# Substitutions in a minibinder against an ABC transporter ATPase

An exposed leucine juts from a helix of the target, an ABC transporter ATPase from a Bacteroidota bacterium. Around it lies a mostly nonpolar patch with a charged rim, where a 90-residue helical minibinder is modelled to sit.

Target sequence: MTKESIHQNFHPASKIWVYQSSREFTGTETEAIILLGDAFVEQWAAHGSKLKAGFNILYNRFVILIADESQAMASGCSIDSSVGLIRKIEGMFNLNLLDRMQVAYKFGGNILTTHLSDFESKLKEGILNADTIVFNILIQTLGELVNNWELPVKESWHQRLL

Starting binder: SMSPEQKELMALRKIIMEAPKPYIGEEGQANFLYKLIRRMKVDEELAEEAIKLFIEVFGVKDPKLIEELKRKAKEAVKENEAEKARKALQ

Folding the sequences together gives this model.
């Protein structure tokens, strides 16, 4: 799945939820997760109205839930249901998708994750630096996913750890 | 220890058991089974077991729906075999 294909089907103001895995999914896990997520979003609804929604995976590591709220807005109950799906996926594959203290970054042609405290240590030791590319999982719109998702530390909220 | 086939069937069972059934609905079951077989690359050897497992877990009793599930599963297996054949020629 590419950011281009996601952008083609949804307005840039579409709301997103990003769930970062501490480990890479296997190809088989990715296919299973997409299957479950696509089934969920096909009938996902709020306030009695079906949401225009999508379910995507980037880098075999990031689960991306998208809702175009131009016609119907997600409710607290509809969001709770989507988190319920995420927790089922976690249990099925022994994954951690809800830990906001994990930092994903590019190093040596790979995507790695580590705890925020270890990431900070690596910056201080010079193993990582201000030009290291990080993934900003705090983005809230599709436009941000397309334009402001993969950034150098110096251009992201992570710069406060320098 | 478990054979590769037994491990694959256990994985399929877990996916089927955890499927978001309220979001699939009765009308979506055949399509979901089709997609399951396609995405998980279920082959002919395991397809009959996958169908039986799906019927059991979803509690399918309507003979018309059972026939549609079998038809969709067979279609998905054929598509998987065609894909394998194309890749073997590359």
């Amino acid at each position: 799945m590419t950011k281009e294909s996601i952008h083609q089907n949804f307005h840039p103001a579409s709301k997103i939820w990003v769930y970062q895995s501490s480990r890479e999914f296997t190809g088989t896990e990715t296919e299973a997760i997409i299957l479950l997520g696509d089934a969920f979003v096909e009938q996902w609804a709020a306030h009695g109205s079906k949401l225009k929604a999508g379910f995507n995976i980037l880098y075999n590591r990031f689960v991306i839930l998208i809702a175009d709220e131009s016609q119907a807005m997600a409710s607290g109950c509809s969001i709770d249901s989507s988190v319920g799906l995420i927790r089922k996926i976690e249990g099925m594959f022994n994954l951690n998708l809800l830990d906001r203290m994990q930092v994903a970054y590019k190093f040596g042609g790979n995507i790695l994750t580590t705890h925020l405290s270890d990431f900070e240590s690596k910056l201080k030791e010079g193993i990582l630096n201000a030009d290291t590319i990080v993934f900003n999982i705090l983005i809230q719109t599709l436009g941000e996913l397309v334009n402001n998702w993969e950034l150098p530390v110096k251009e992201s909220w992570h710069q406060r750890l320098l | 220890s478990m054979s590769p086939e037994q491990k694959e069937l256990m994985a399929l069972r877990k996916i089927i058991m955890e499927a978001p059934k309220p979001y699939i609905g009765e009308e979506g079951q055949a399509n979901f089974l089709y997609k399951l077989i396609r995405r998980m690359k279920v082959d002919e050897e395991l397809a009959e077991e996958a169908i039986k497992l799906f019927i059991e877990v979803f509690g399918v009793k309507d003979p018309k729906l059972i026939e549609e599930l079998k038809r969709k599963a067979k279609e998905a297996v054929k598509e998987n075999e065609a894909e394998k054949a194309r890749k073997a020629l590359q």

Structures and outcomes here are computed rather than measured, with each effect inferred from how a prediction model rates the interface.

That leucine is target Leu35, initially covered by Phe32, Leu36 and Arg39 of the binder's helix 2. From binder helix 1, Lys14, Ile15 and Glu18 meet target Met92, while Pro20 and Tyr23 reach target Phe40. Each variant is compared with its parent, the best design so far.

## E8K

Q: What does reversing the charge of binder Glu8, early in helix 1, do?

A: Predicted affinity is much lower with E8K. Neither glutamate nor lysine holds a contact with the target, yet binder Lys14 and Ile15 lose their packing against target Met92. The effect may be indirect, and the contacts do not reveal its cause.

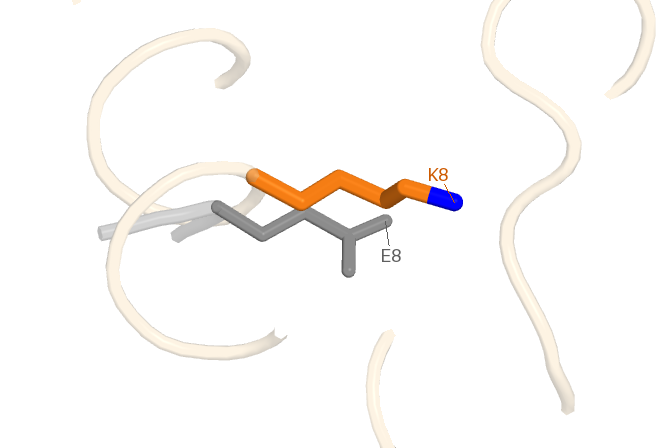
E8K, with the old side chain gray and the new one orange; target residues, blue in other close-ups, are too distant to draw. The close-ups each come from a single predicted structure, whose polar contacts are dashed; the text goes by what most predictions agree on, which may be fewer bonds.

## E18W

Q: How does the binder fare when E18W puts a tryptophan in helix 1?

A: The substitution is expected to hurt badly. Glu18 rests against target Met92, and tryptophan keeps that contact while adding target Lys88. However, binder Tyr23 loses its packing with target Trp44 and its hydrogen bond to target Ser81. The bulky ring may gain local contact by disturbing the fit farther along.

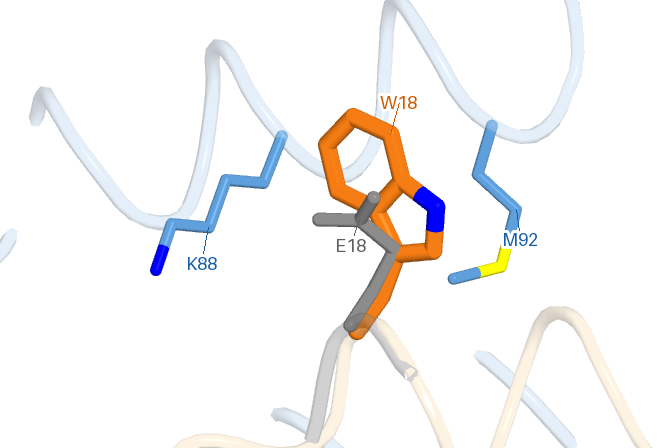
E18W beside target Lys88 and Met92.

## E49V

Q: What follows from E49V, in binder helix 3?

A: It is predicted to be very harmful. Position 49 has no stable target contact with either side chain, although binder Ile15 slips off target Met92. Valine suits helices less well than glutamate and might unsettle the fold, but the contacts alone do not explain the drop.

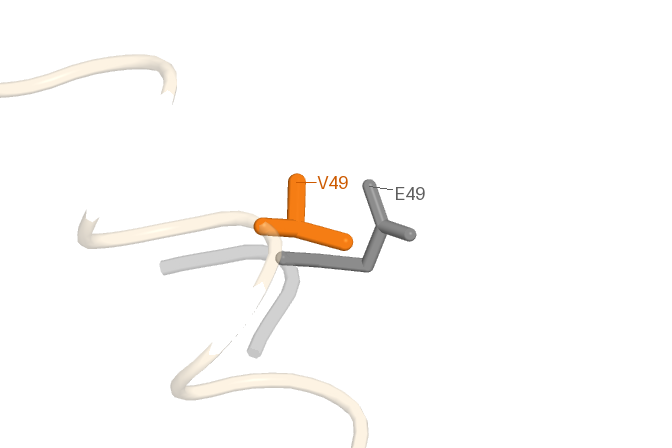
E49V, with no target residue near enough to draw.

## F32V

Q: F32V trades an aromatic ring in binder helix 2 for a small branched side chain. What happens?

A: Predicted affinity falls steeply. Phe32 lies across target Leu35 and Ala39, whereas the valine variant cannot be placed reliably on the target. An alanine leaves room above a helix surface, and valine is probably too short to fill it as the ring does.

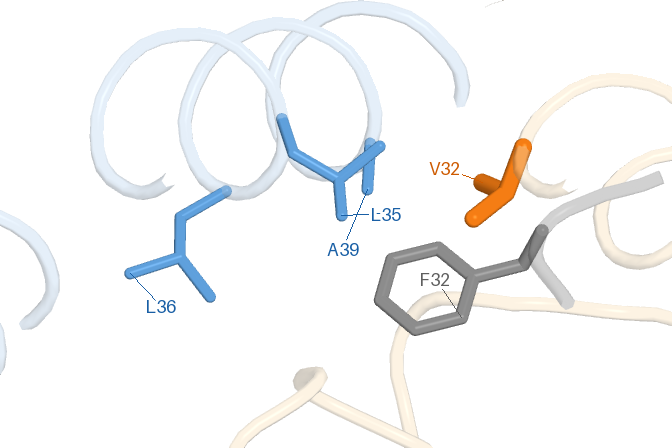
F32V with target Leu35, Leu36 and Ala39.

## K14E and F32I

Q: What is the result of pairing K14E in binder helix 1 with F32I in helix 2?

A: The pair is expected to hurt greatly. In the parent, Lys14 touches target Met92 and hydrogen bonds to its backbone, while Phe32 covers target Leu35 and Ala39. The variant has no dependable modelled arrangement. The charge reversal, the missing ring or both could be responsible.

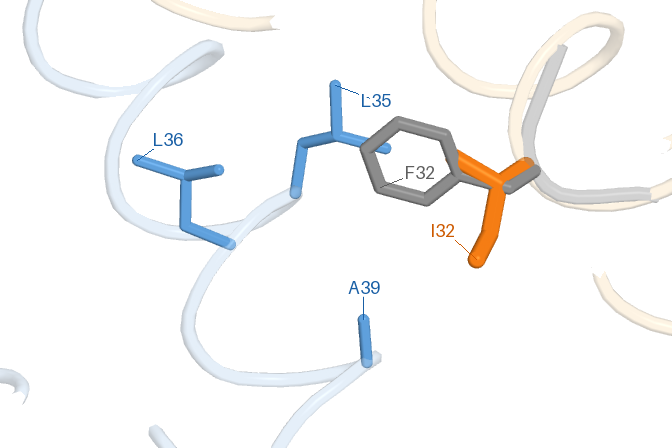
F32I near target Leu35, Leu36 and Ala39, with the variant laid onto the parent's pose.

## I15Q and P22E

Q: I15Q and P22E make binder helix 1 more polar. How does the prediction respond?

A: Predicted affinity is far lower. Ile15 sits against target Ala32 and Met92, while Pro22 has no lasting target contact. With both replaced, the binder's placement becomes uncertain. Glutamine's amide plausibly suits those nonpolar neighbours poorly, though removing proline could also alter the backbone.

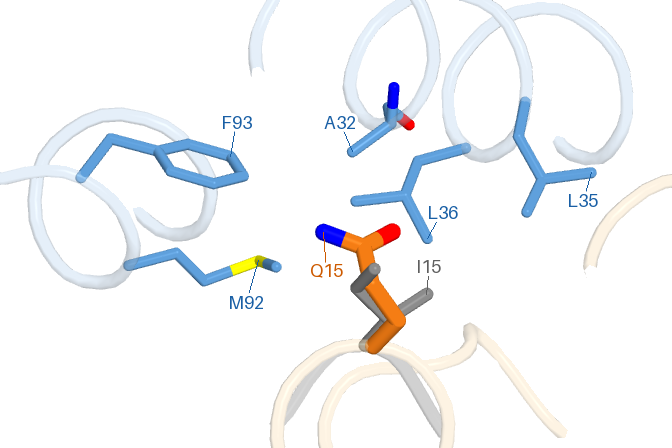
I15Q near target Ala32, Leu35, Leu36, Met92 and Phe93, overlaid on the parent's pose.

## F32K

Q: What about a long, charged side chain in binder helix 2, as in F32K?

A: Lysine is predicted to be severely harmful. The ring that covers target Leu35 and Ala39 is gone, and no convincing complex emerges. Burying a charge there would be costly. Taken with valine, this suggests that the position needs both bulk and nonpolar character.

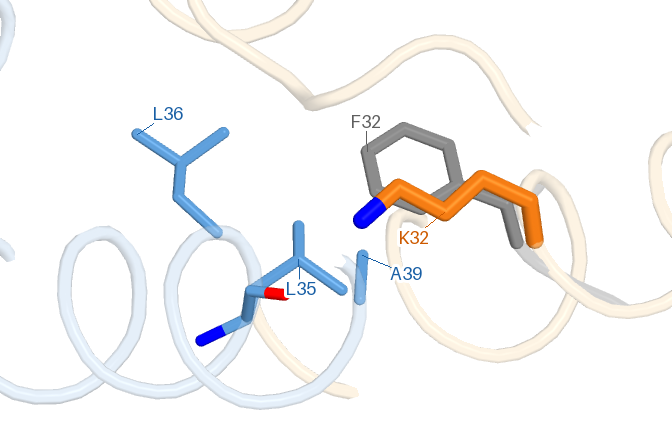
F32K superimposed on the parent's pose, beside target Leu35, Leu36 and Ala39.

## Y23F

Q: What is the effect of Y23F, which removes a hydroxyl at the end of binder helix 1?

A: Predicted affinity is lower. Tyr23 nestles against target Phe40, Gln43 and Trp44 and hydrogen bonds to target Ser81. Phenylalanine retains only Gln43, and binder Ile24 also leaves target Ala39. The hydroxyl seems to hold the ring where it can pack well.

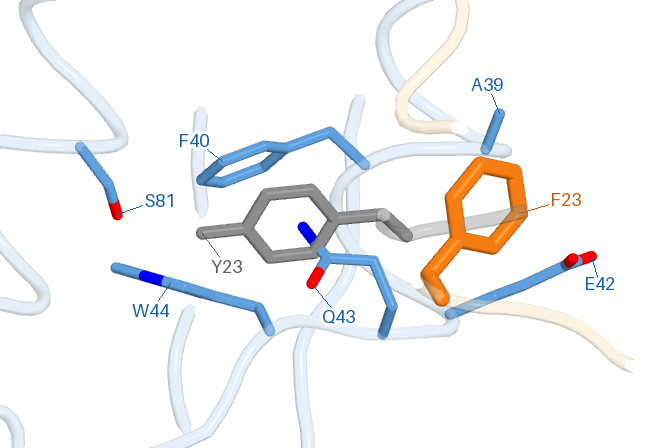
Y23F among target Ala39, Phe40, Glu42, Gln43, Trp44 and Ser81.

## Y23R and M40R

Q: Y23R and M40R bring arginine into binder helices 1 and 2. What comes of it?

A: Together they are expected to hurt considerably. They remove the tyrosine that meets target Phe40, Gln43, Trp44 and Ser81, along with the methionine against target Ala32, and the model no longer settles on a binding position. Charged groups probably fit these largely nonpolar spots badly, but the individual effects cannot be separated.

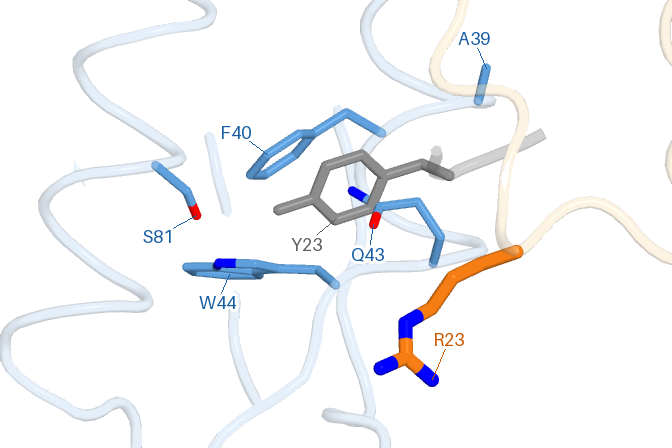
Y23R with target Ala39, Phe40, Gln43, Trp44 and Ser81.

## L36M and D43N

Q: How does the binder do with L36M in helix 2 and D43N in the following loop?

A: Predicted affinity is higher, and this variant becomes the parent. Binder Met36 leans on target Leu35, as the leucine did, and position 43 has no persistent target contact before or after. Binder Lys14 and Ile15 actually lose packing with target Met92.

The contacts give no clear reason for the gain. Flexible methionine may fit better, or removing a negative charge may suit the loop; neither substitution is tested alone.

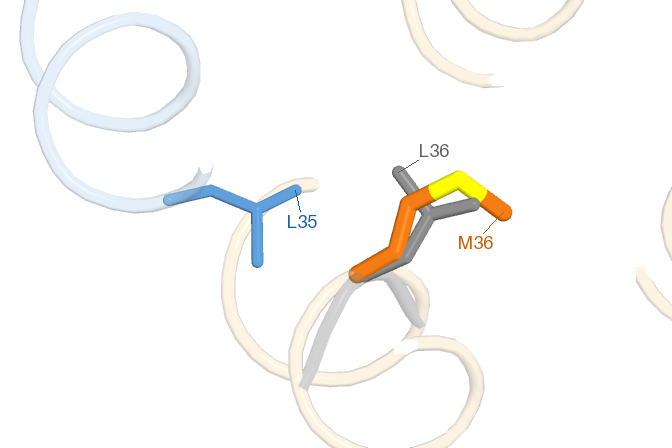
L36M next to target Leu35.

## L12F

Q: In this new parent, what does L12F do by enlarging a side chain in binder helix 1?

A: It is predicted to be highly harmful. Neither residue at position 12 engages the target steadily. Elsewhere, binder Met40 gains target Leu35, but binder Tyr23 loses target Phe40 and Trp44, and binder Ile24 loses target Ala39. The larger ring may tilt the binder at the expense of the tyrosine's end of the interface.

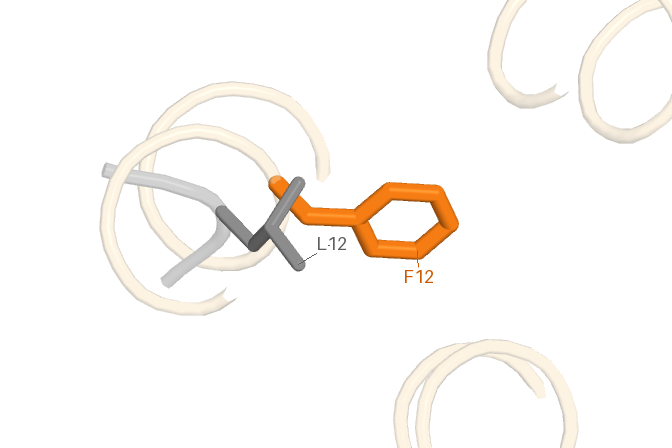
L12F, with no target residue within drawing distance.

## K14Y and E18Q

Q: K14Y and E18Q remove opposite charges a turn apart in binder helix 1. What is the outcome?

A: Predicted affinity drops sharply. In the parent, Lys14 only grazes target Met92, while Glu18 lies against it. The variant yields no trustworthy placement. Losing a helix-stabilizing charge pair is one possible explanation, and crowding by tyrosine is another.

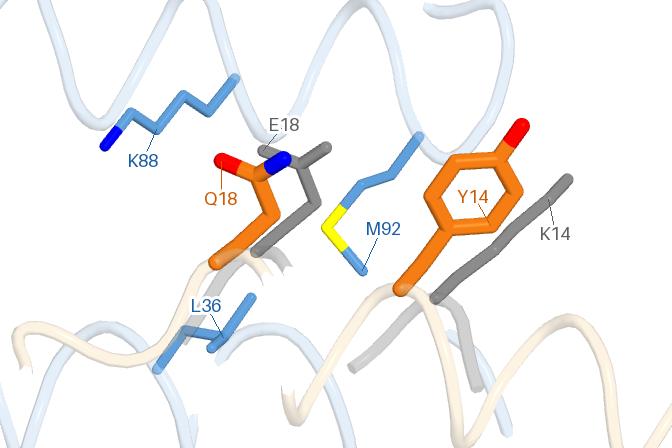
K14Y and E18Q near target Leu36, Lys88 and Met92.

## P20A

Q: What happens when P20A replaces a proline late in binder helix 1?

A: The substitution is expected to help, and it is carried into the next parent. Pro20 presses on target Ala39 and Phe40, whereas alanine just brushes target Leu36 and Ala39. The binder shifts, bringing its Leu12 onto target Phe93 and its Ile16 onto target Ala32 and Leu35. In exchange, binder Ile15, Glu18 and Tyr23 give up target Ala32, Met92 and Trp44, respectively.

Alanine is small and restores a backbone hydrogen bond donor, which may let helix 1 settle more snugly along the nonpolar patch.

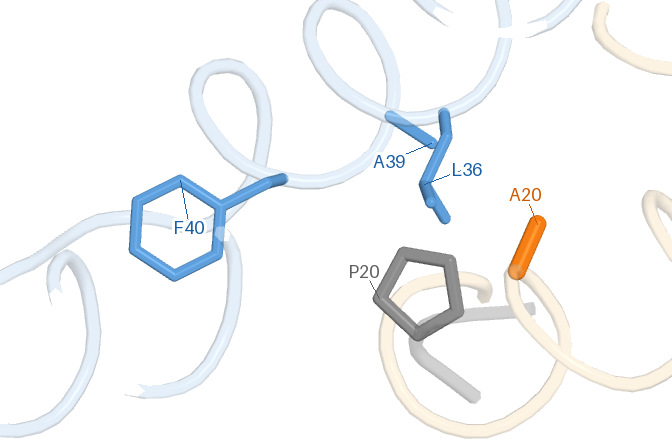
P20A with target Leu36, Ala39 and Phe40.

## A20L

Q: A20L places a larger nonpolar side chain at the same binder position. How does it compare?

A: Predicted affinity is much lower than with alanine. Leucine makes fuller contact, reaching target Leu35, Leu36 and Ala39. But binder Ile16 loses target Leu35, and binder Ala19 and Tyr23 lose target Leu36. Leucine probably acts as a wedge, consistent with alanine's advantage lying in the close approach it allows its neighbours.

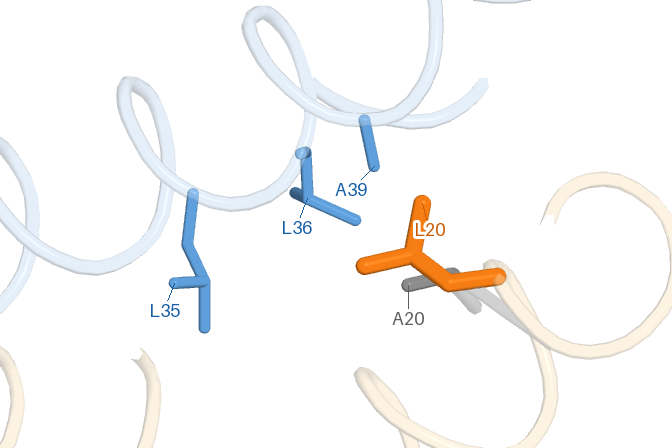
A20L beside target Leu35, Leu36 and Ala39.

## G28R

Q: What does G28R do by adding a positive charge near the start of binder helix 2?

A: It is predicted to be harmless but of no clear benefit, so the parent stays. Gly28 has no regular target partner. Arginine lies against target Glu42 and forms a salt bridge with it, and binder Lys35 also gains a bridge to Glu42. Such ion pairs at the rim may barely repay the cost of shedding water and ordering long side chains.

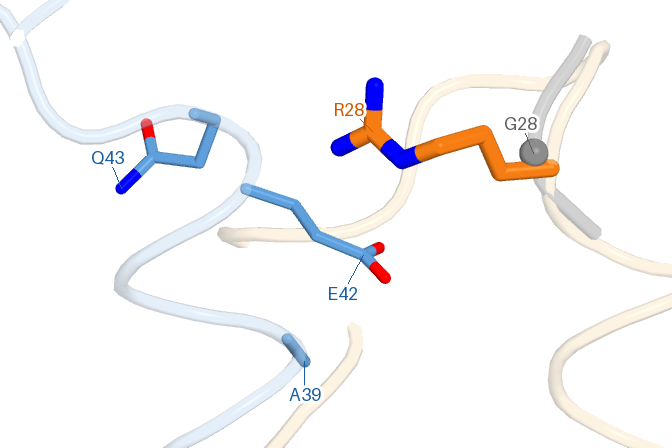
G28R near target Ala39, Glu42 and Gln43.

## L12V and F32I

Q: L12V and F32I put beta-branched residues in binder helices 1 and 2. What results?

A: This combination is expected to hurt a great deal. Leu12 reaches target Phe93, but valine only skims target Thr28. Unlike Phe32, isoleucine misses target Leu35, touching target Asp38, Ala39 and Glu42.

Binder Arg13 gains a salt bridge to target Glu31, and binder Asn31 a hydrogen bond to target Glu42. Meanwhile, binder Ala19 and Tyr23 leave target Leu36, and Tyr23 trades its hydrogen bond to target Lys88 for simple packing. New polar contacts apparently cannot replace the nonpolar fit, though neither substitution can be blamed alone.

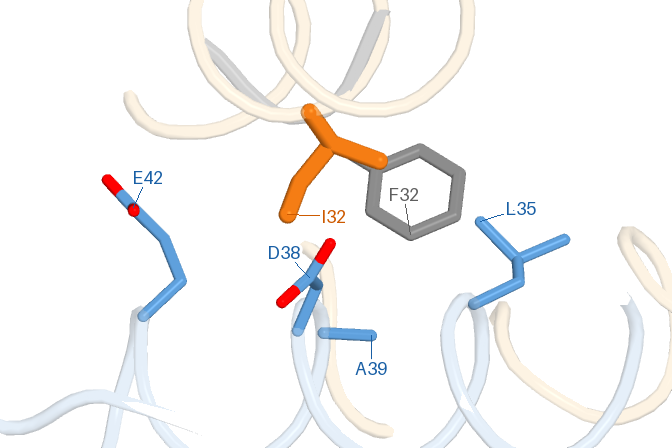
F32I with target Leu35, Asp38, Ala39 and Glu42, with the parent laid onto the variant's pose.

## The resulting design

The best design carries P20A, L36M and D43N. Its predicted affinity is far higher than that of the starting binder, and its interface is modelled with confidence.

Final binder: SMSPEQKELMALRKIIMEAAKPYIGEEGQANFLYKMIRRMKVNEELAEEAIKLFIEVFGVKDPKLIEELKRKAKEAVKENEAEKARKALQ

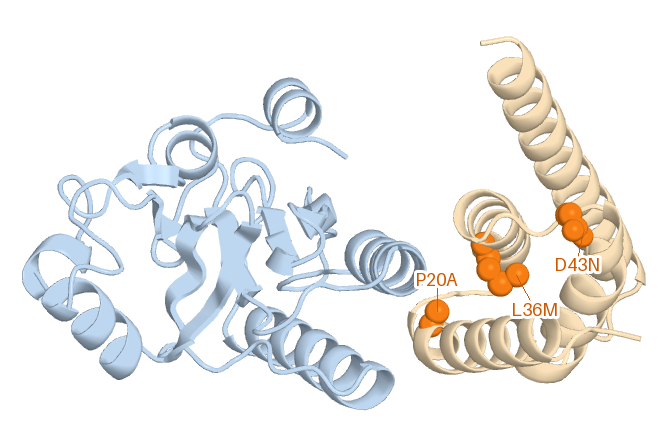
The final complex, with the target pale blue, the binder pale orange and the side chains changed by P20A, L36M and D43N as orange spheres.

## What this target wants from a binder

The predictions favor nonpolar cover around target Leu35. Binder helix 2 supplies the Phe32 ring, which also reaches target Ala39, and Met36, tested only alongside Asn43. Binder Arg39 lays its chain over target Ile34 and Leu35 and pairs its charge with target Glu31.

Along binder helix 1, they favor a small alanine at position 20 and aliphatic residues nearby: Leu12 against target Phe93, Ile16 against target Ala32 and Leu35, and Ala19 against target Leu36 and Met92. Position 23 does best as tyrosine, which packs among target Leu36, Ala39, Phe40, Gln43 and Leu85. Both this tyrosine and the Ala19 backbone hydrogen bond to target Lys88, while binder Ile24 helps cover target Ala39.

The predictions disfavor shrinking or charging binder position 32, removing the Tyr23 hydroxyl, and adding bulk at binder positions 12, 18 or 20. Binder Glu8 and Glu49 are best kept despite lying outside the interface, and extra salt bridges to target Glu42 bring no evident gain. Above all, the predictions favor a close fit of both helices over extra contacts from any single side chain.